A tyrosine stands on one helix of acyl-CoA-binding protein 2 from Saccharomyces, a turn away from a methionine and a lysine. Near it are a loop bearing isoleucine and phenylalanine and helical surfaces rich in acidic residues. This is the target site, and the binder is an antibody Fv. Every structure and outcome described here comes from computation, and no affinity has been measured.

Target sequence: MVSQLFEEKAKAVNELPTKPSTDELLELYGLYKQATVGDNDKEKPGIFNMKDRYKWEAWEDLKGKSQEDAEKEYIAYVDNLIAKYSS

Starting design: VH: EVKLDETGGGLVQPGRPMKLSCVASGFPLDLLIINWVRQSPEKGLEWVAQIHNKQDNGETYYSDSVKGRFTISRDDSKSSVYLQMNNLRVEDMGIYYCTGLIYYLIYWGQGTSVTVSS VL: DVVMTQTPLSLPVSLGDQASISCRSSQSLLYRLALRNLRWYLQKPGQSPKVLIYKATNRASGVPDRFSGSGSGTDFTLKISRVEAEDLGVYFCSQYYDNKWTFGGGTKLEIK

In silico complex, binder last:
Amino acid sequence: MVSQLFEEKAKAVNELPTKPSTDELLELYGLYKQATVGDNDKEKPGIFNMKDRYKWEAWEDLKGKSQEDAEKEYIAYVDNLIAKYSS
Amino acid sequence: EVKLDETGGGLVQPGRPMKLSCVASGFPLDLLIINWVRQSPEKGLEWVAQIHNKQDNGETYYSDSVKGRFTISRDDSKSSVYLQMNNLRVEDMGIYYCTGLIYYLIYWGQGTSVTVSS
Amino acid sequence: DVVMTQTPLSLPVSLGDQASISCRSSQSLLYRLALRNLRWYLQKPGQSPKVLIYKATNRASGVPDRFSGSGSGTDFTLKISRVEAEDLGVYFCSQYYDNKWTFGGGTKLEIK
């Protein structure tokens, strides 16, 4: 179960005035899924669904990381992105 | 197997335009992200432009050195990507490669030579 | 923008030697972002580049296991455990960040 701080950071990053890059969005997605669900339990999507395949890989790369550590990383990463995009 | 064939290179005077073409075969073009990359002795490999597939609304990106002068476009019905190069400069000279990206795999064409000389 | 600096520029070897090529990025990216888009290529004379390593450590299909990639953050290494004649050519690294693709300057692997 993720913390209230995690949920606040998820909301804050969605309200950024500048859209993060594709790789930054994939990192956010992977950490979010690892924190909220844990290890990736979905089959790898096929090549005709490339967007889902990139997302799947971003989550799969975090396999073995505890939900608690993924939450801490997510929060820290969101803080970095807020700092990057708020100037 | 993905195959990319570049055409349209040649000799061009500074300030003049040139259009390069890249034809994809062996795989649907509309699943590929296409880049143009050029190579010269002075600068090595240099990324030029990118066009995304329809899944990403065909978004385009350009290196700062060509922005405003070059336009990348695609016609998926002809399995083709184009690079319109306007106001060519001597520093644009080199071999231009069409590259196709699917997932983490990158395919390179054989290149087409662009010579910019008065 | 990210600048990729390769060393050495030229690497003379004897067949059977181990070879090591370094690629350093000008910016520190988060470790997974740096890994995700770090690639190595080989360009043989008269040919276009061909990918050897993607995601910093994964060999592309058909690439022999004597090639290995490692590193994180700003520092990446390509190693060849036993150089063969077919390995000669120019090696490039590349990084992709913020919708821009950047290449290292190249390392020529040549017979000593």
């Amino acid at each position: 179960m993720v913390s209230q701080l995690f949920e606040e950071k998820a909301k804050a990053v969605n309200e950024l005035p500048t859209k993060p890059s594709t790789d930054e969005l994939l990192e956010l997605y992977g950490l979010y899924k690892q924190a909220t669900v844990g290890d990736n339990d979905k089959e790898k999507p096929g090549i005709f669904n490339m967007k889902d395949r990139y997302k799947w890989e971003a989550w799969e790369d975090l396999k073995g990381k505890s939900q608690e550590d993924a939450e801490k990383e997510y929060i820290a990463y969101v803080d970095n992105l807020i700092a990057k995009y708020s100037s | 197997e993905v195959k990319l064939d570049e055409t349209g290179g040649g000799l061009v005077q500074p300030g003049r335009p040139m259009k390069l073409s890249c034809v994809a075969s062996g795989f649907p073009l509309d699943l590929l992200i296409i880049n143009w990359v050029r190579q010269s002795p002075e600068k090595g490999l240099e990324w030029v432009a990118q066009i995304h597939n329809k899944q990403d609304n065909g978004e385009t990106y350009y290196s700062d050195s060509v922005k405003g002068r070059f336009t990348i476009s695609r016609d998926d019905s002809k399995s083709s990507v184009y690079l319109q190069m306007n106001n060519l400069r001597v520093e644009d000279m080199g071999i231009y490669y069409c590259t196709g990206l699917i997932y983490y795999l990158i395919y390179w064409g054989q290149g087409t030579s662009v010579t910019v000389s008065s | 923008d990210v600048v990729m600096t390769q060393t050495p520029l030229s690497l003379p070897v004897s067949l059977g030697d181990q070879a090591s090529i370094s690629c350093r990025s000008s910016q520190s990216l988060l470790y997974r972002l740096a890994l995700r888009n770090l690639r190595w290529y080989l360009q043989k004379p008269g040919q276009s580049p061909k990918v050897l390593i993607y995601k910093a450590t994964n060999r592309a299909s058909g690439v022999p296991d004597r090639f290995s990639g490692s590193g994180s953050g700003t520092d990446f290494t390509l190693k060849i455990s036993r150089v063969e004649a077919e390995d000669l050519g120019v090696y490039f690294c590349s990084q992709y960040y913020d919708n821009k693709w950047t290449f290292g300057g190249g390392t020529k692997l040549e017979i000593k």

The prefixes H: and L: mark the binder's heavy and light chains, and residues without a prefix belong to the target. Numbering runs sequentially along each chain and follows no antibody convention. Each mutant is made from the best design so far, called the template, and compared with it.

The first mutation, L:N37K, replaces a CDR-L1 asparagine that hydrogen-bonds to Asp23. If we introduce it, what we see is looser predicted binding. The mutant cannot be placed reliably on the target. Lysine complements aspartate in charge, but it may be too long to reproduce the amide's geometry.

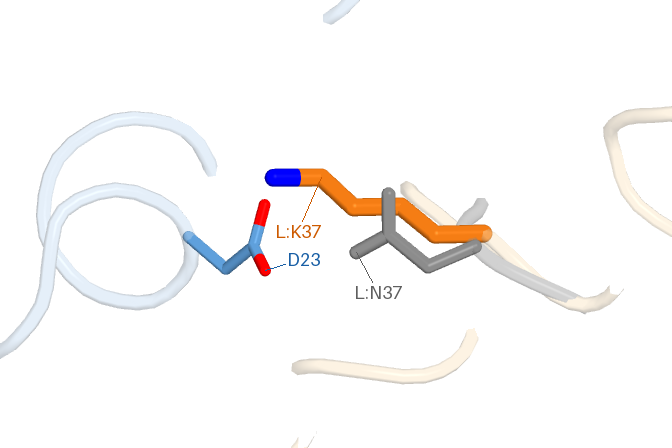
L:N37K near Asp23, with the mutant laid onto the earlier pose; in close-ups the old side chain is gray, the new one orange and target residues blue. Only one of the repeated predictions is pictured each time, with dashes for its possible hydrogen bonds; only those that persist from model to model count as bonds in the text.

L:N37S offers Asp23 a small hydroxyl in place of the same amide. Computed binding is worse than that of the template, and the binding geometry is again uncertain. Since a longer and a shorter hydrogen-bond donor both lose ground, asparagine's particular reach probably matters in this pose.

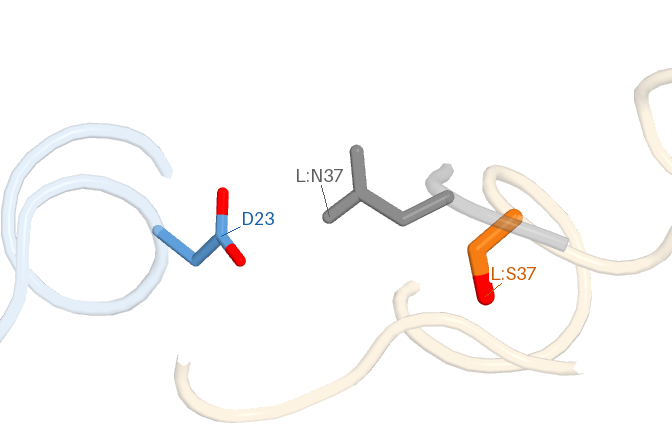
L:N37S beside Asp23.

L:L30V shortens a leucine that rests against Tyr77. With this mutation, the predicted affinity holds steady, and the template keeps leucine. Valine still meets Tyr77, which suggests that either aliphatic side chain can cover the ring.

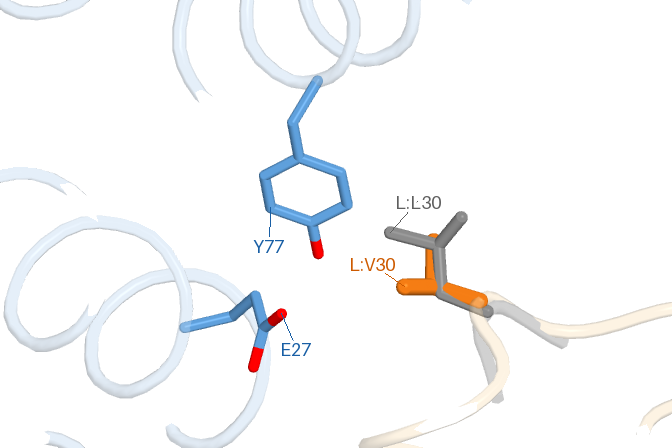
L:L30V with Glu27 and Tyr77.

L:Y31D + L:L33F + L:D98S alters a tyrosine that grazes Glu73, a leucine lying against Asp23 and an aspartate at the fringe of Ser21 and Tyr85. This mutant is predicted to be a weaker binder than the template. No dependable pose emerges. A new carboxylate near Glu73 or a bulkier group at Asp23 could be unfavorable, but the effects cannot be separated.

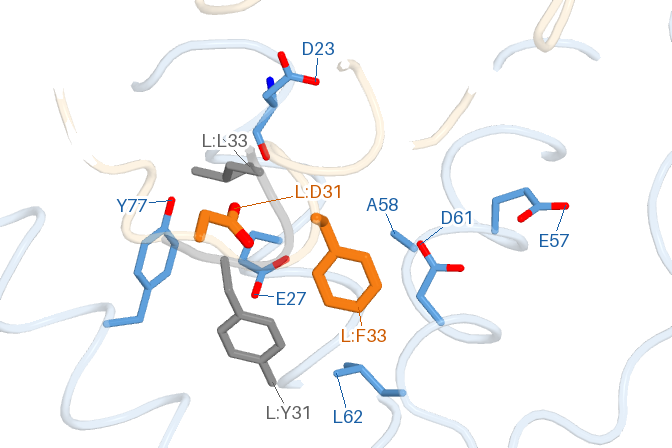
L:L33F and L:Y31D laid onto the earlier pose, among target residues including Asp23, Glu27 and Tyr77.

L:N37V + L:K55T + L:Y97F removes the groups that hydrogen-bond to Asp23, form salt bridges with Glu57 and Asp61, and hydrogen-bond to Glu24 and Lys84, respectively. When it comes to this combination, modelled binding gets worse. The complex is too uncertain to read, though depriving a charged surface of its polar partners is a plausible cause.

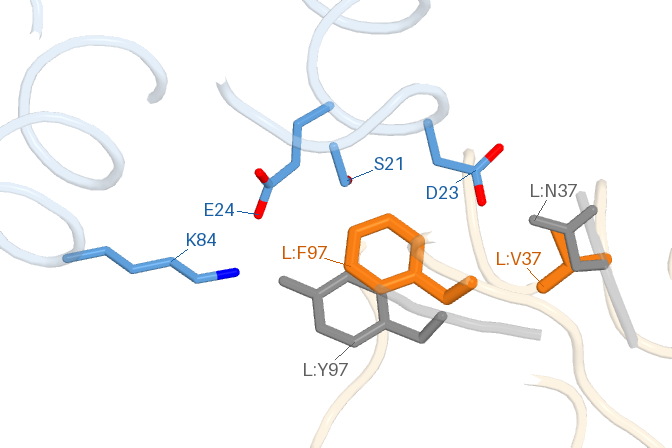
L:Y97F and L:N37V laid onto the earlier pose, with Ser21, Asp23, Glu24 and Lys84.

H:L31K + H:N53I + H:D56F changes a CDR-H1 leucine that touches Phe48, a CDR-H2 asparagine with no lasting contact, and a CDR-H2 aspartate paired with Lys51. Given these mutations, the binder is expected to bind far better, and the mutant becomes the template.

H:Lys31 lies against Phe48 and Met50, H:Ile53 against Met50 and Tyr54, and H:Phe56 among Thr22, Leu26, Lys51 and Tyr54. Elsewhere, H:His52 and H:Glu59 engage Thr22 and L:Tyr96 hydrogen-bonds to Asp23, while the links from L:Asn37 to Asp23 and from L:Lys55 to Glu57 disappear. Burying nonpolar surface around Tyr54 seems to outweigh the lost salt bridges, although this mutant alone cannot apportion the credit.

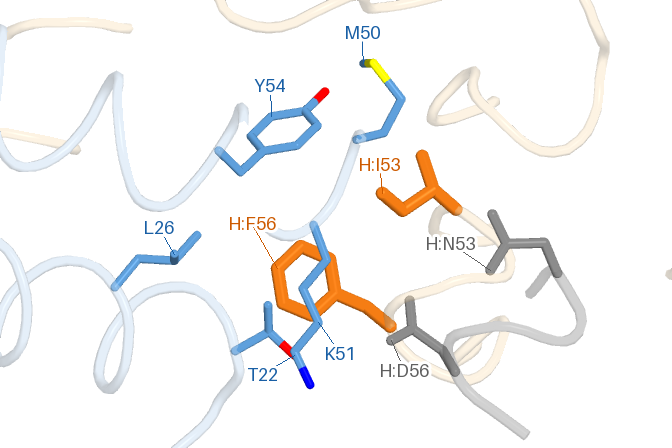
H:D56F and H:N53I with Thr22, Leu26, Met50, Lys51 and Tyr54.

H:I53D + H:Y103T + L:R32N replaces the isoleucine on Met50 and Tyr54, a CDR-H3 tyrosine on Tyr54 and Glu57, and an arginine contacting Glu27, Asp61 and Leu62. If we introduce all three, we see looser binding in the prediction. H:Asp53 only skims Met50 and Tyr54, whereas H:Thr103 keeps the backbone hydrogen bond to Tyr54 and L:Asn32 bonds to Glu27 and Glu73. A charge on the nonpolar patch is one possible cause, and the missing aromatic ring is another.

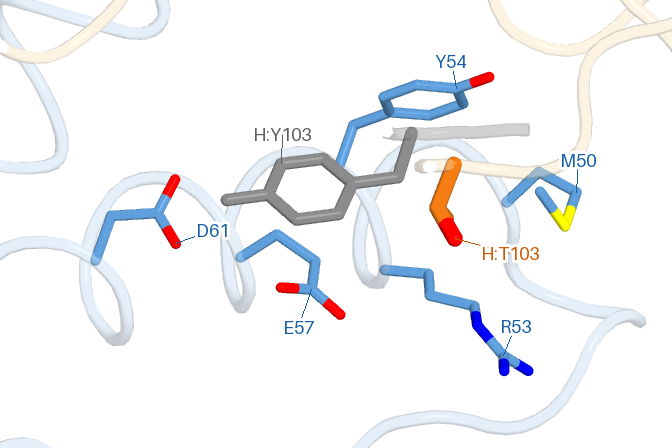
H:Y103T with Met50, Arg53, Tyr54, Glu57 and Asp61.

H:L101I moves the branch point of a CDR-H3 side chain that scarcely reaches Tyr54. Predicted binding is on par with that of the template, so leucine stays. Isoleucine is just as peripheral, which probably explains the indifference, and a contact gained between L:Leu30 and Tyr77 brings no evident benefit.

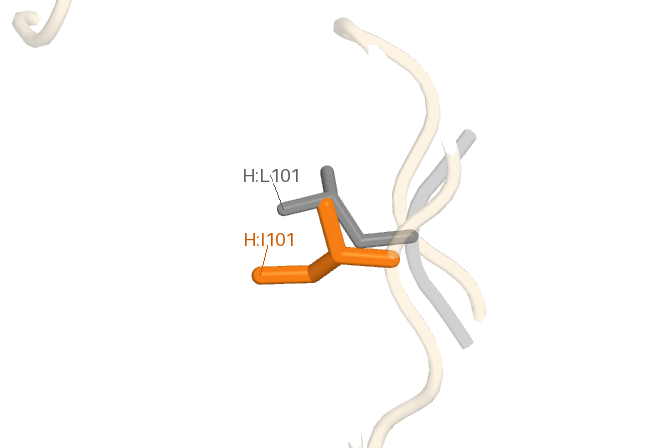
H:L101I, with no target residue close enough to be drawn.

H:I53F puts an aromatic ring where isoleucine meets Met50 and Tyr54. With it introduced, the computed affinity falls. Phenylalanine touches the same residues, so the contacts do not explain the loss; the compact, branched side chain may simply fit better.

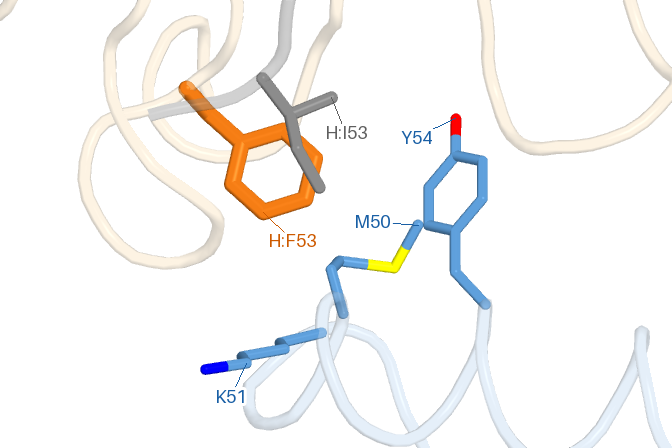
H:I53F with Met50, Lys51 and Tyr54.

H:H52E + H:F56T + L:D98E changes the histidine on Thr22, the phenylalanine between Thr22 and Tyr54, and an aspartate that pairs with Lys84 close to Glu24. The result is predicted to be a far weaker binder, with no trustworthy pose. Lost aromatic packing may contribute, as may an added negative charge near the acidic helix that begins at Thr22.

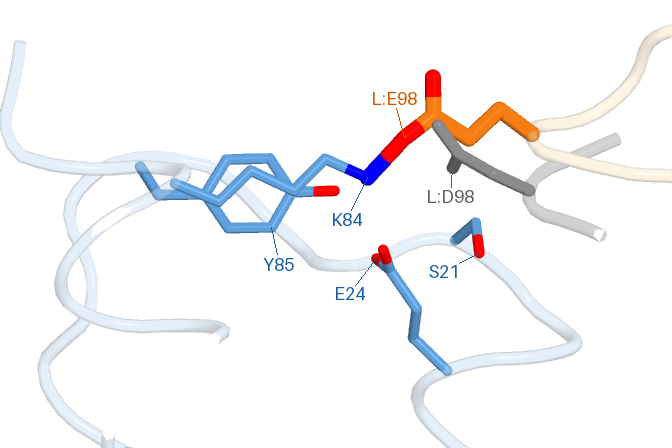
L:D98E with Ser21, Glu24, Lys84 and Tyr85.

H:F56D, on its own, restores the original aspartate in place of the ring that touches Thr22, Leu26, Lys51 and Tyr54. Here modelled binding gets far worse. Aspartate finds no stable partner, not even Lys51. The contacts of H:His52 and H:Glu59 with Thr22 and the bond from L:Tyr96 to Asp23 vanish, while L:Lys55 regains Glu57. This reversion isolates H:Phe56 as important to the earlier gain and suggests that the ring also holds other binder residues against the target.

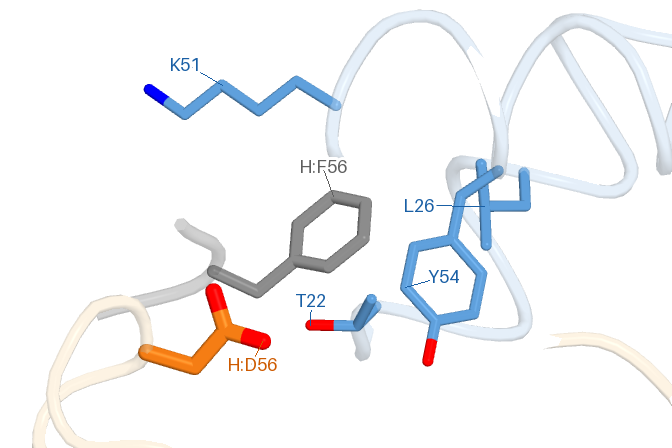
H:F56D with Thr22, Leu26, Lys51 and Tyr54.

H:K31I exchanges the lysine lying along Phe48 and Met50 for a branched hydrocarbon. Given this mutation, the binder is expected to bind no differently, and lysine is retained. Isoleucine keeps both contacts, though L:Arg32 leaves Leu62. The lysine therefore seems to serve through its methylene groups more than its charge.

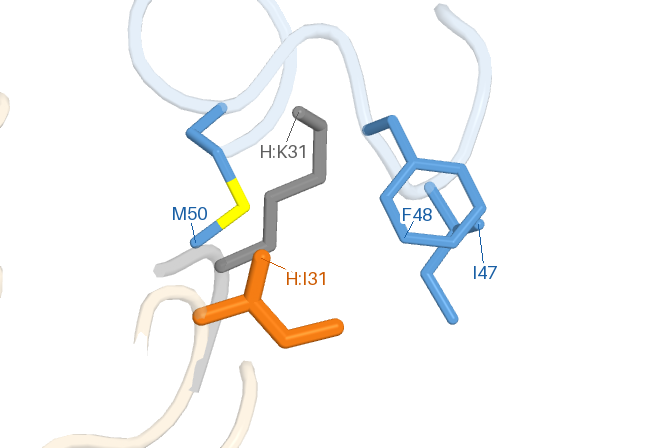
H:K31I with Ile47, Phe48 and Met50.

H:Q55D replaces a CDR-H2 glutamine that leans on Lys51 and hydrogen-bonds to the backbone of Met50 and Lys51. If we introduce it, we see tighter predicted binding, and the mutation joins the template. Aspartate gives up those bonds and sits against Met50; H:Pro28 gains contact with Phe48, and L:Tyr96 loses its packing against Asp23. No salt bridge to Lys51 appears. The shorter side chain may let the heavy chain settle differently, but the contacts give no clear explanation.

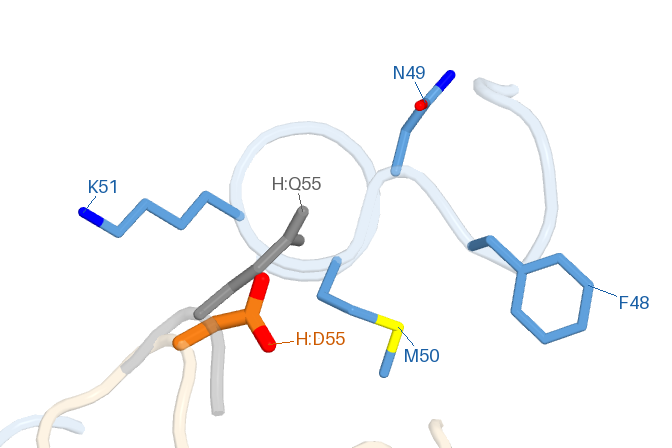
H:Q55D with Phe48, Asn49, Met50 and Lys51.

L:Y97D removes a CDR-L3 tyrosine that, in the present template, rests on Tyr77 and hydrogen-bonds to it. Computed binding is worse than that of the template. Aspartate makes no persistent contact, probably because it lacks the ring's reach and is poorly suited to an acidic neighborhood.

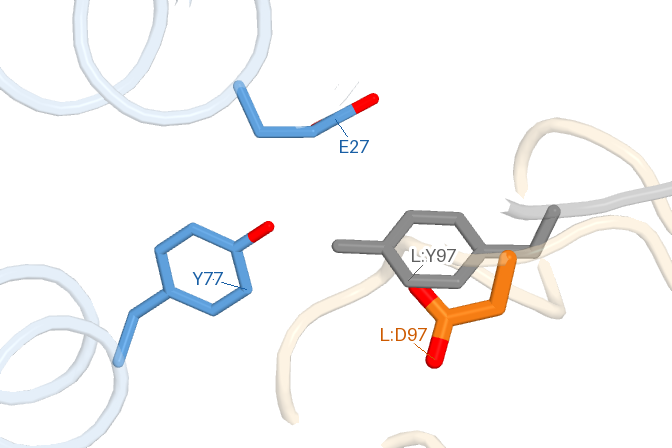
L:Y97D with Glu27 and Tyr77.

L:Y31G strips the side chain from a CDR-L1 tyrosine that now has no consistent contact with the target. With glycine introduced, the predicted affinity rises, and this mutant becomes the template. Glycine lightly brushes Glu27 and Glu73, and H:Glu59 gains packing against Thr22. The benefit is probably indirect, with less bulk or a freer backbone letting the loop adapt to the surface.

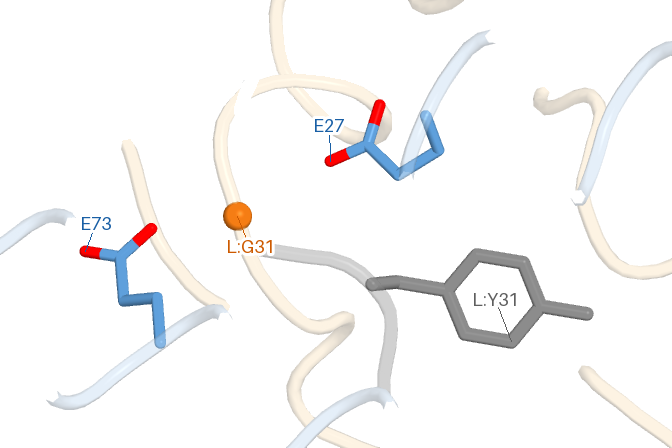
L:Y31G near Glu27 and Glu73, with the old binder laid onto the new pose.

H:Y103L replaces a tyrosine now nested among Ile47, Met50, Arg53 and Tyr54, which hydrogen-bonds to the backbone of Ile47 and, through its own backbone, to Tyr54. As a variant of the template, this is predicted to be a far weaker binder. Leucine loses Ile47 entirely but keeps the other partners. The CDR-H1 contacts also rearrange, with H:Phe27 and H:Pro28 leaving Phe48. Hydrophobicity alone appears insufficient where a long ring tipped with a hydroxyl can reach the target's loop.

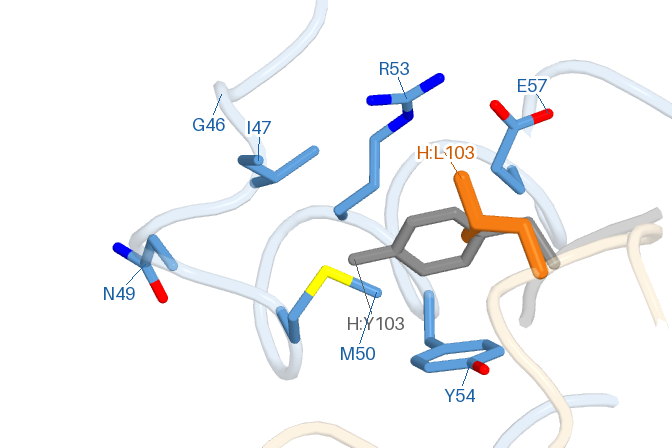
H:Y103L among target residues including Ile47, Met50, Arg53 and Tyr54.

H:F56E substitutes glutamate for the ring that now contacts Thr22, Lys51 and Tyr54. In this case modelled binding gets far worse. Glutamate hardly reaches Lys51, H:Ile53 loses Tyr54 and H:Asp55 loses Met50, while L:Leu33 and L:Asn37 return to Asp23. Both acids fare badly here, which implies that the site favors a broad nonpolar face over a countercharge for Lys51.

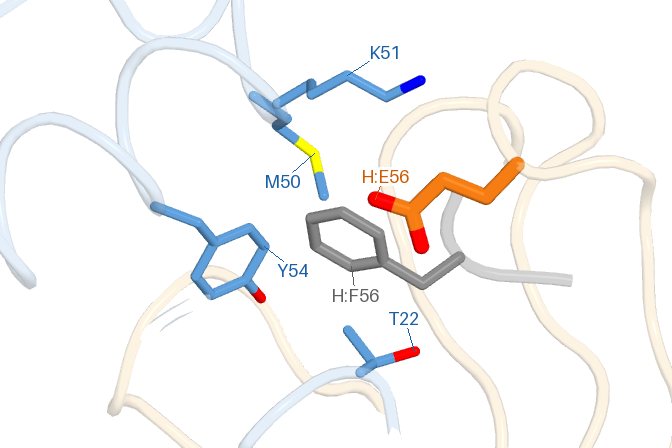
H:F56E with Thr22, Met50, Lys51 and Tyr54.

H:F27Y + H:E59N + L:N99Y alters a phenylalanine on Phe48, a glutamate hydrogen-bonded to the side chain and backbone of Thr22, and an asparagine bonded to Ser21 and Asp23. Given these mutations, the binder is expected to bind far worse. H:Tyr27 only grazes Ile47 and Met50, H:Asn59 scarcely meets Thr22, and L:Tyr99 holds Asp23 through its backbone alone. Both the packing at Phe48 and the polar network around Thr22 seem to suffer, and no single mutation can be blamed.

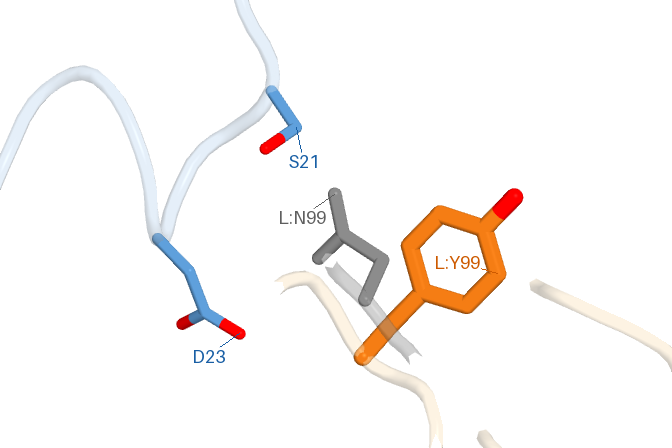
L:N99Y with Ser21 and Asp23.

The best design overall carries H:L31K + H:N53I + H:Q55D + H:D56F + L:Y31G. It is predicted to bind far better than the starting design, and its interface is modelled with moderate confidence.

Final design: VH: EVKLDETGGGLVQPGRPMKLSCVASGFPLDKLIINWVRQSPEKGLEWVAQIHIKDFNGETYYSDSVKGRFTISRDDSKSSVYLQMNNLRVEDMGIYYCTGLIYYLIYWGQGTSVTVSS VL: DVVMTQTPLSLPVSLGDQASISCRSSQSLLGRLALRNLRWYLQKPGQSPKVLIYKATNRASGVPDRFSGSGSGTDFTLKISRVEAEDLGVYFCSQYYDNKWTFGGGTKLEIK

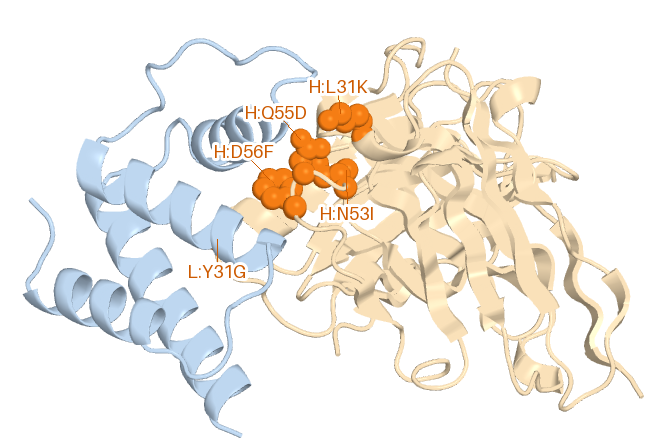
The whole final complex, with the target pale blue, the binder pale orange and the side chains that differ from the start as orange spheres.

The predictions favor a binder that covers the patch around Met50 and Tyr54 with well-fitted nonpolar groups. The strongest evidence is for H:Phe56, whose ring lies among Thr22, Lys51 and Tyr54, and H:Tyr103, which both packs and reaches the backbone of Ile47. Beside them, compact H:Ile53 is preferred to phenylalanine and H:Asp55 to glutamine, while H:31 accepts either lysine or isoleucine.

Around this center, the favored design supplies polar partners. H:His52, H:Glu59, L:Tyr96 and L:Asn99 hydrogen-bond to the stretch from Ser21 to Asp23, and L:Arg36 and L:Lys55 meet the acidic surface at Glu27 and Asp61, although none of these is tested alone. Glycine is preferred to tyrosine at L:31, and tyrosine to aspartate at L:97. The predictions disfavor an acid at H:56, leucine at H:103 and, in the starting pose, replacing L:Asn37 while it bonds to Asp23. On this surface, a nearby opposite charge is not reason enough to give up a side chain that fits.